The target was UPF0102 protein A2Y75_05865 from Actinomycetota.

Target sequence: MRNMGLRQIGIAGEDKACRFLRWHGYHILERNYRSPFGELDIIASRGKWLVFCEVKARSSGERDMALAAVDGTRQQRMARAASHYLSAKGNNEKDCRFDVIALLKDGAKWRIEHVKDAFEVSQS

Starting nanobody, numbered sequentially along the chain: EVQLVESGGGLVQPGRSLTLSCAASGFTFSSVDMGWYRQAPGKQRELVAAILDRFILYADSVKGRFTISRDNAKNSIYLQMNSLRPEDTALYYCAAIYIGANDRYWGQGTQVTVSS

Structure prediction before any mutation:
């Protein structure tokens, strides 16, 4: 159940995360951005912020922030993909931020938690 | 063409209630997410509530007081606004966003004024 539920939430969850972000004023720039060195689930902007997002699914009843956390290997892959994106785009005047969108299926309902500035990268 | 027509705004005293309605036409209603934004004088337009299938979003400032609902048979959404406060004074806009697309549509807005 848990693995199947989390997988189904993950497949549909990126669409929900983008819809959530759009209704909160974010402009979606890229989805599933891939580079030779890593990937990013969502790239979005709002005001002065350029935001690189990871989308994660969580089991019902789990409030553990560790499930929203991005491990060090994943952080480095995201940071390298973000650097590739910034290099490919040229000028960037926006402040950069790494966020997590955590999706929680609670019975028949869904909740979304937006963890802004979930981690920092020393080189970005 | 997509049309969104808001109604139900007015002048009310603090603590009272209003219900806003938005009738939509010109698209397959099941293909859009619907919601409400508001804009007070001198401020940016902000999200009030949105209904995305089984996801319902509320601004923190309205949680517990406002309720969004959707009636697919009438191609309409509603915003029940209870316990109104002066800071809820704004022009309220119905909005629609096609699922999977960036096209956003706005109504003309309906004014809500909460004052003694």
């Amino acid at each position: 159940m848990r693995n199947m539920g989390l997988r189904q939430i993950g497949i549909a969850g990126e669409d929900k995360a983008c819809r959530f972000l759009r209704w909160h004023g974010y402009h979606i720039l890229e989805r599933n951005y891939r580079s030779p060195f890593g990937e990013l689930d969502i790239i979005a902007s709002r005001g002065k912020w350029l935001v690189f997002c990871e989308v994660k699914a969580r089991s019902s009843g789990e409030r553990d922030m560790a499930l929203a956390a991005v491990d060090g290997t994943r952080q480095q892959r995201m940071a390298r993909a973000a650097s590739h994106y910034l290099s490919a785009k040229g000028n960037n005047e926006k402040d950069c931020r790494f966020d997590v969108i955590a999706l929680l299926k609670d019975g028949a309902k869904w909740r979304i938690e937006h963890v802004k500035d979930a981690f920092e990268v020393s080189q970005s | 063409e997509v049309q969104l027509v808001e109604s139900g705004g007015g002048l009310v005293q603090p603590g009272r209630s209003l219900t806003l309605s938005c009738a939509a036409s010109g698209f397959t209603f099941s293909s859009v997410d619907m919601g409400w934004y508001r804009q007070a004088p001198g401020k940016q337009r902000e999200l009030v509530a949105a209904i995305l299938d089984r996801f319902i979003l509320y601004a923190d400032s309205v949680k517990g007081r406002f309720t969004i609902s959707r009636d697919n048979a009438k191609n309409s959404i509603y915003l029940q606004m209870n316990s109104l406060r002066p800071e809820d004074t704004a022009l309220y806009y119905c909005a629609a966003i096609y699922i999977g697309a960036n096209d956003r549509y706005w109504g003309q807005g309906t004014q809500v004024t909460v004052s003694s």

All structures and binding effects described here were predicted by computation, and none was measured.

## Mutant 1: I97, I99 and N102

The CDR3 mutations I97→V, I99→L and N102→P ranked far worse than the starting design. The two isoleucines had rested against target W23 and R19, respectively, and N102 had hydrogen-bonded to target R22. Proline lacks that amide side chain and restricts the backbone, which may have disturbed the loop, but the mutant could not be placed reliably on the target.

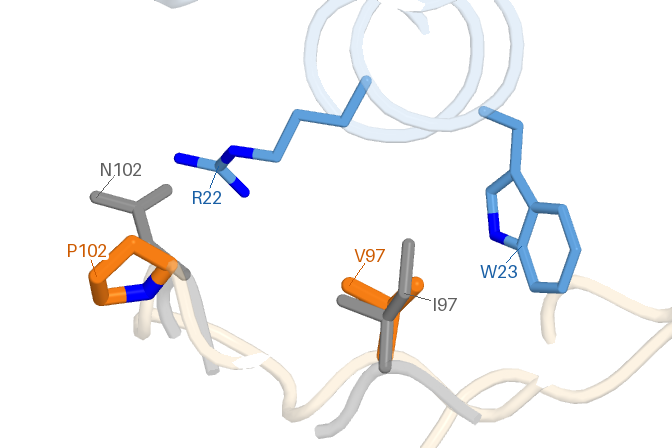
N102→P and I97→V beside target R22 and W23, with old side chains gray, new ones orange and target residues blue. Each close-up shows one of several predicted models, with close polar atoms joined by dashes; the description keeps to bonds found in a majority of the models.

## Mutant 2: G35

With G35→I alone in CDR1, the nanobody was expected to be a weaker binder. Glycine had only grazed target W23. No dependable complex emerged for isoleucine, whose branched side chain probably found too little room beside the tryptophan.

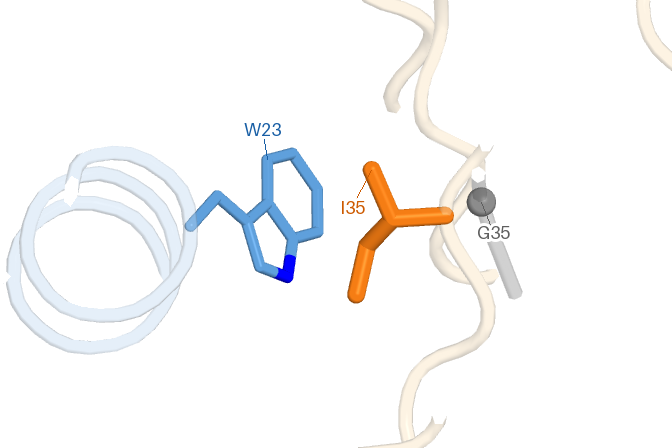
G35→I beside target W23.

## Mutant 3: D33, F55 and N102

Combining D33→I, F55→L and N102→Y gave a far worse ranking. D33 had formed a salt bridge with target R19, F55 had lain against target W110 and I112, and N102 had bonded to target R22. Losing the charge pair was a plausible cause, although the new arrangement was uncertain and the mutations were not separated.

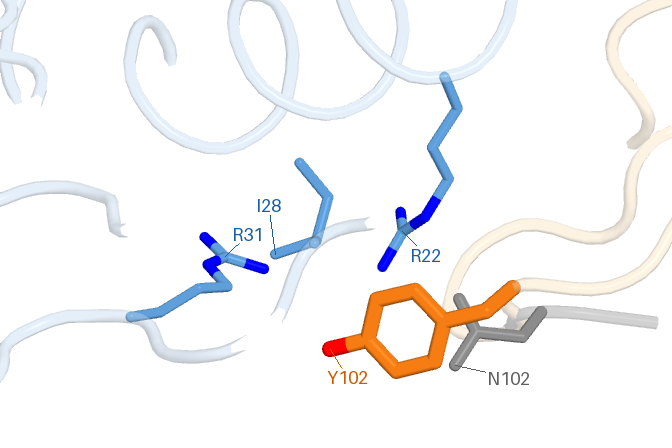
N102→Y laid onto the earlier design's pose, near target R22, I28 and R31.

## Mutant 4: F55, I97 and I99

F55→K, I97→Y and I99→D were expected to make a far weaker binder. The original hydrophobic side chains had covered target W110, I112, W23 and R19. The model left their replacements' contacts unresolved, but burying charges and fitting a larger ring could each have been costly.

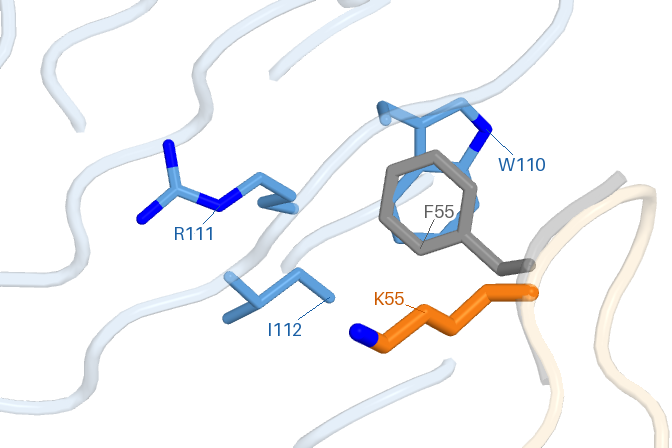
F55→K beside target W110, R111 and I112.

## Mutant 5: G35, R54 and I99

The mutant carrying G35→F, R54→L and I99→E ranked far worse and had no well-defined binding position. R54 had merely brushed target A108 and W110, whereas I99 had leaned on target R19. Given mutant 2, crowding between the new phenylalanine and target W23 was a reasonable suspect.

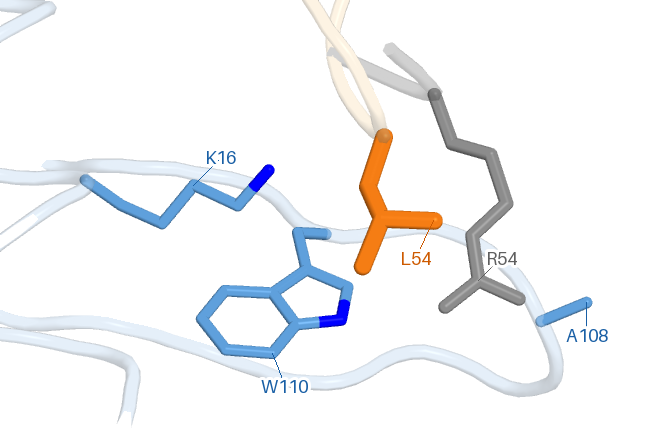
R54→L superimposed on the earlier design's pose, near target K16, A108 and W110.

## Mutant 6: R54, A95 and R104

R54→D, A95→T and R104→Q together ranked better than the start, and all three were carried forward in the best design so far. Where R54 had made only glancing contact, D54 in CDR2 formed a salt bridge with target K16 and a hydrogen bond with target W110. T95 sat against target W23 as alanine had, while Q104 lost arginine's hydrogen bond to the backbone of target R22. Replacing a positive charge with a negative one beside a lysine was the likeliest benefit, though it was not tested alone.

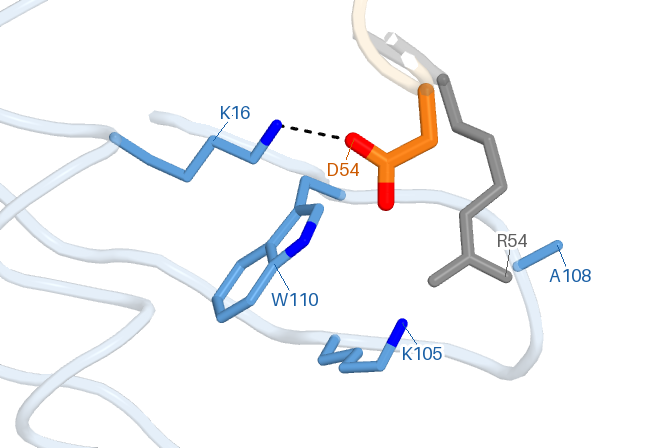
R54→D among target K16, K105, A108 and W110.

## Mutant 7: G35, F55 and L57

Adding G35→D, F55→W and L57→I ranked far worse than the best design so far, with no trustworthy placement. L57 had contacted target F20 and W23, and isoleucine branches differently. Aspartate may also have crowded target W23, and tryptophan may have been too large for phenylalanine's place against target W110 and I112.

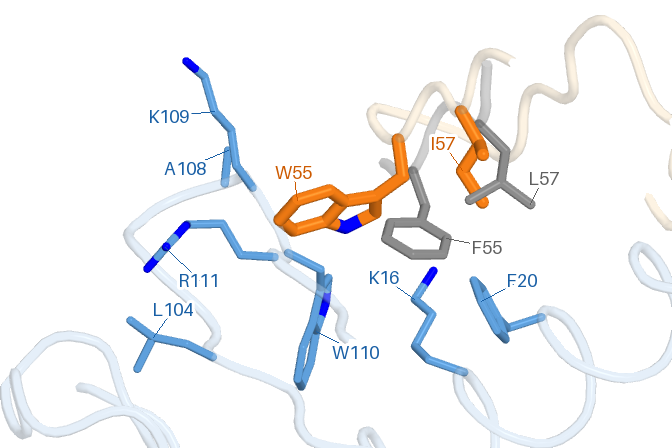
F55→W and L57→I laid onto the earlier design's pose, with target residues including K16, F20 and W110.

## Mutant 8: D33, D54 and I97

A far weaker binder was expected from D33→P, D54→I and I97→V. These mutations removed the carboxylates paired with target R19 and K16 and shortened a side chain touching target R22 and W23. The new contacts were unclear, but lost charge pairing offered a likely explanation.

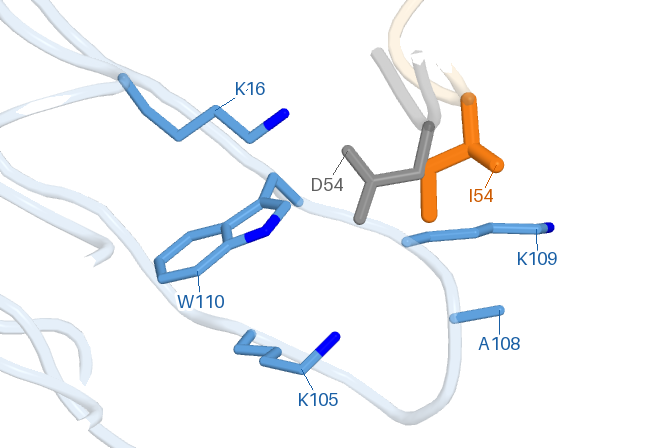
D54→I overlaid on the earlier design's pose, with target residues including K16, K105 and W110.

## Mutant 9: D33, D53 and N102

With D33→W, D53→Q and N102→W, the design ranked far worse. Both aspartates had formed salt bridges with target R19, and N102 had reached target R22, H27 and the backbone of I28. No settled complex was predicted, perhaps because target R19 had lost its acidic partners.

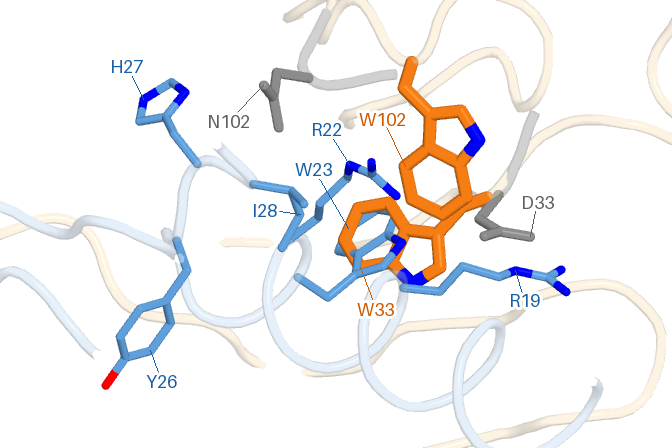
N102→W and D33→W laid onto the earlier design's pose, with target residues including R19, R22, W23 and I28.

## Mutant 10: L52, F55 and N102

L52→W, F55→Y and N102→A ranked worse than the best design so far. W52 kept leucine's contacts with target R19 and W23 and added target F20, while Y55 stayed against target W110 and I112. Elsewhere, binder L57 reached target H24, and the backbone of binder Y98 bonded to target R22. A102, however, gave up asparagine's hydrogen bonds and only skimmed target R22. The added contacts apparently did not offset that loss or the cost of fitting larger side chains.

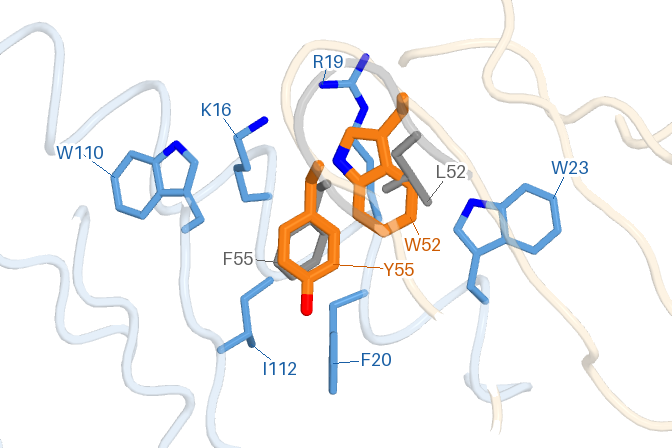
F55→Y and L52→W with target K16, R19, F20, W23, W110 and I112.

## Mutant 11: D33, L52 and N102

The combination of D33→F, L52→V and N102→L was expected to be a far weaker binder, and its position on the target was uncertain. The nonpolar replacements could supply neither D33's salt bridge to target R19 nor N102's side-chain hydrogen bonds. Valine may also have fallen short of target R19 and W23.

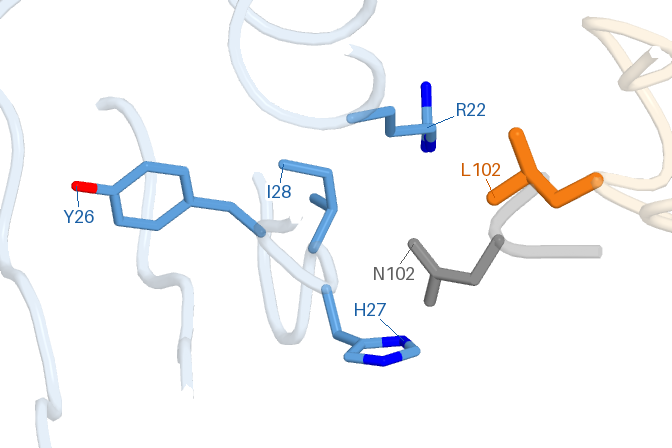
N102→L superimposed on the earlier design's pose, near target R22, Y26, H27 and I28.

## Mutant 12: F55

On its own, F55→L ranked better, and this mutant became the best design so far. Leucine retained the contacts with target W110 and I112 and also met target K16. Its neighbor D54 gained a salt bridge with target K105, along with packing and a backbone-to-backbone hydrogen bond to target W110. The smaller hydrophobic side chain seemingly let CDR2 settle closer. The same mutation had appeared in mutant 3, showing how a combination can conceal a useful change.

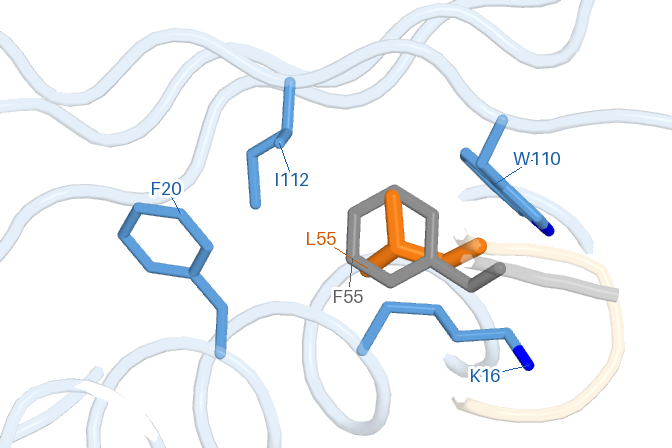
F55→L beside target K16, F20, W110 and I112.

## Mutant 13: D33, L52 and N102

D33→G, L52→I and N102→W produced a far worse ranking and no reliable complex. Glycine removed a carboxylate facing target R19, isoleucine reshaped a contact with target R19 and W23, and tryptophan replaced the amide bonded to target R22. Any of these could have contributed.

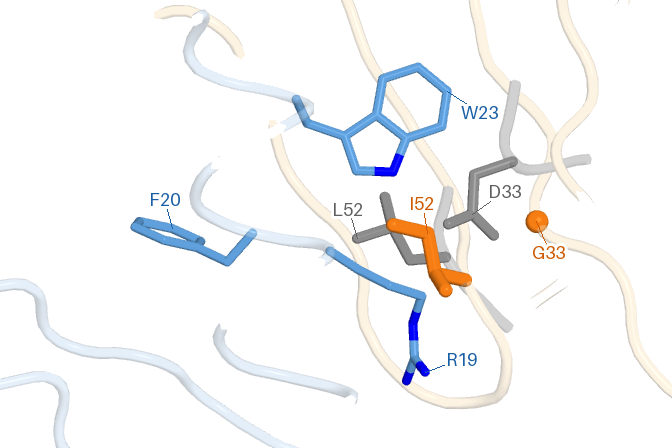
L52→I and D33→G near target R19, F20 and W23.

## Mutant 14: D33

The single mutation D33→E was expected to give a far weaker binder. Yet glutamate kept the salt bridge with target R19 and added a hydrogen bond to target W23. Binder L57 gained contact with target W23, while binder I99 lost contact with target R19. These shifts did not readily explain so large a drop, but the result suggested that length mattered here as well as charge.

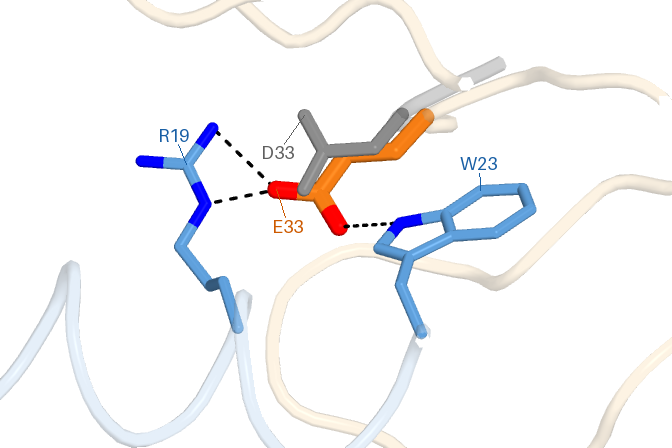
D33→E beside target R19 and W23.

## Mutant 15: A50, D53 and I99

Introducing A50→M, D53→V and I99→D ranked far worse and left the binding geometry unresolved. Methionine may have overfilled alanine's space against target W23. The other mutations removed an acidic partner and a hydrophobic neighbor of target R19.

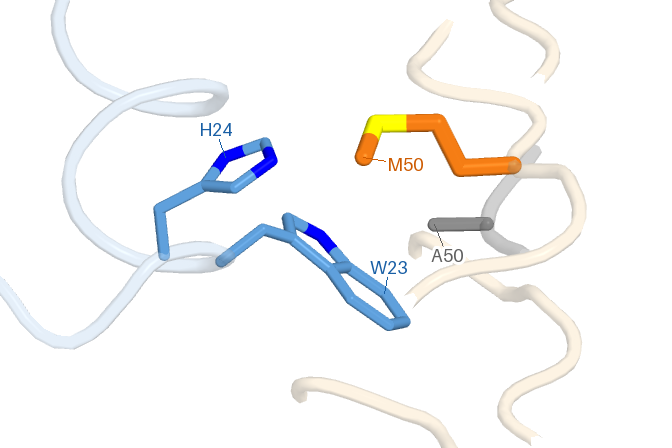
A50→M beside target W23 and H24.

## Mutant 16: L52, D53 and D54

The adjacent mutations L52→Y, D53→F and D54→Y were expected to yield a far weaker binder. Aromatic rings replaced the leucine against target R19 and W23 and the aspartates paired with target R19, K16 and K105. Although no convincing complex was obtained, bulky neutral groups probably suited this basic surface poorly.

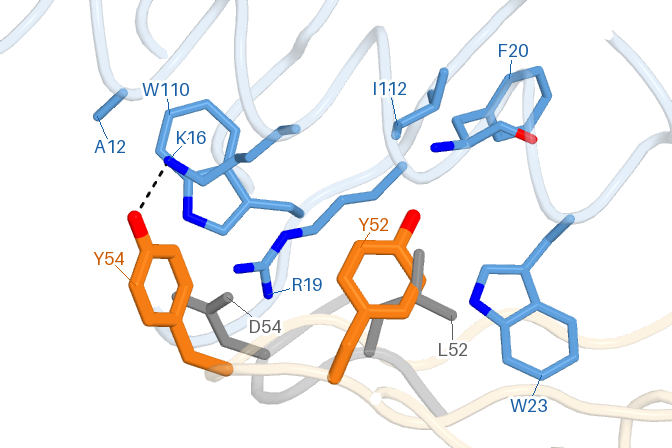
D54→Y and L52→Y with target residues including K16, R19, W23 and W110.

## Mutant 17: V32

V32→I in CDR1 ranked about the same as the best design so far and was not kept. Neither side chain made a lasting contact with the target, so the extra carbon presumably had little to act on.

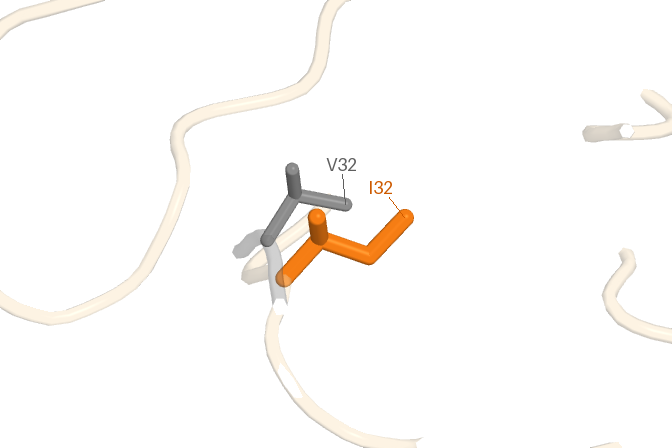
V32→I, with no target residue close enough to be drawn.

## Mutant 18: T95, A101 and N102

With T95→A, A101→S and N102→Y, the nanobody was expected to be a stronger binder, and all three mutations were retained. N102 had hydrogen-bonded to target R22. Y102 lay against target C18, R22 and I28 and bonded to that arginine through its own backbone. S101 lost the backbone bond that A101 had made to target R22, but binder Q104 gained a hydrogen bond there. The restored A95 still touched target W23. Tyrosine's broader surface plausibly helped, although no mutant isolated it.

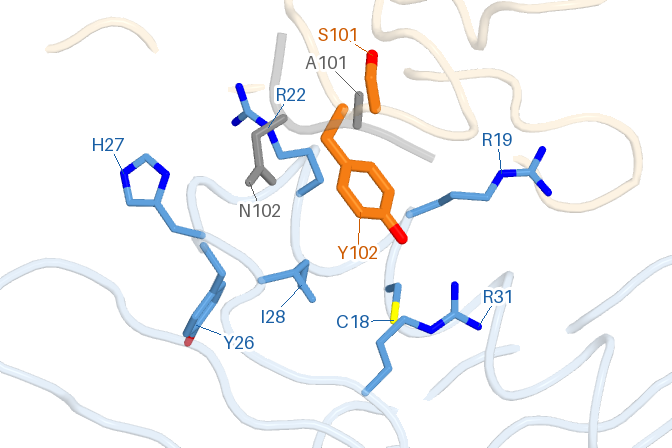
N102→Y and A101→S with target residues including C18, R22 and I28.

## What the predictions favored

Mutant 18 was the best design overall and ranked far better than the start, from which it differed by R54→D, F55→L, A101→S, N102→Y and R104→Q. Its interface was predicted with confidence.

Final sequence: EVQLVESGGGLVQPGRSLTLSCAASGFTFSSVDMGWYRQAPGKQRELVAAILDDLILYADSVKGRFTISRDNAKNSIYLQMNSLRPEDTALYYCAAIYIGSYDQYWGQGTQVTVSS

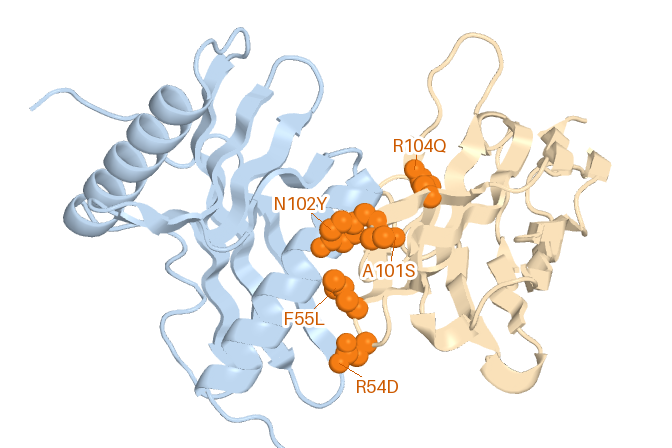
The final complex, with the target pale blue, the binder pale orange and side chains that differ from the start as orange spheres.

The predictions favored a close-fitting, largely nonpolar cradle for target W23, built from binder Y37, L47, A50, L52, A95 and I97, with L57 against target F20. The basic residues nearby were best matched by aspartates: binder D33 for target R19, D53 for target K16 and R19, and D54 for target K16 and K105. Binder I99 added hydrophobic cover for target R19. Leucine was preferred to phenylalanine at binder position 55, against target W110 and I112, and the best combination placed Y102 across target C18, R22 and I28.

The clearest changes to avoid were adding bulk at binder G35 and lengthening D33, even with its charge intact. Removing the interface aspartates or replacing L52, I97 or I99 was also disfavored, although that evidence came only from combined mutations.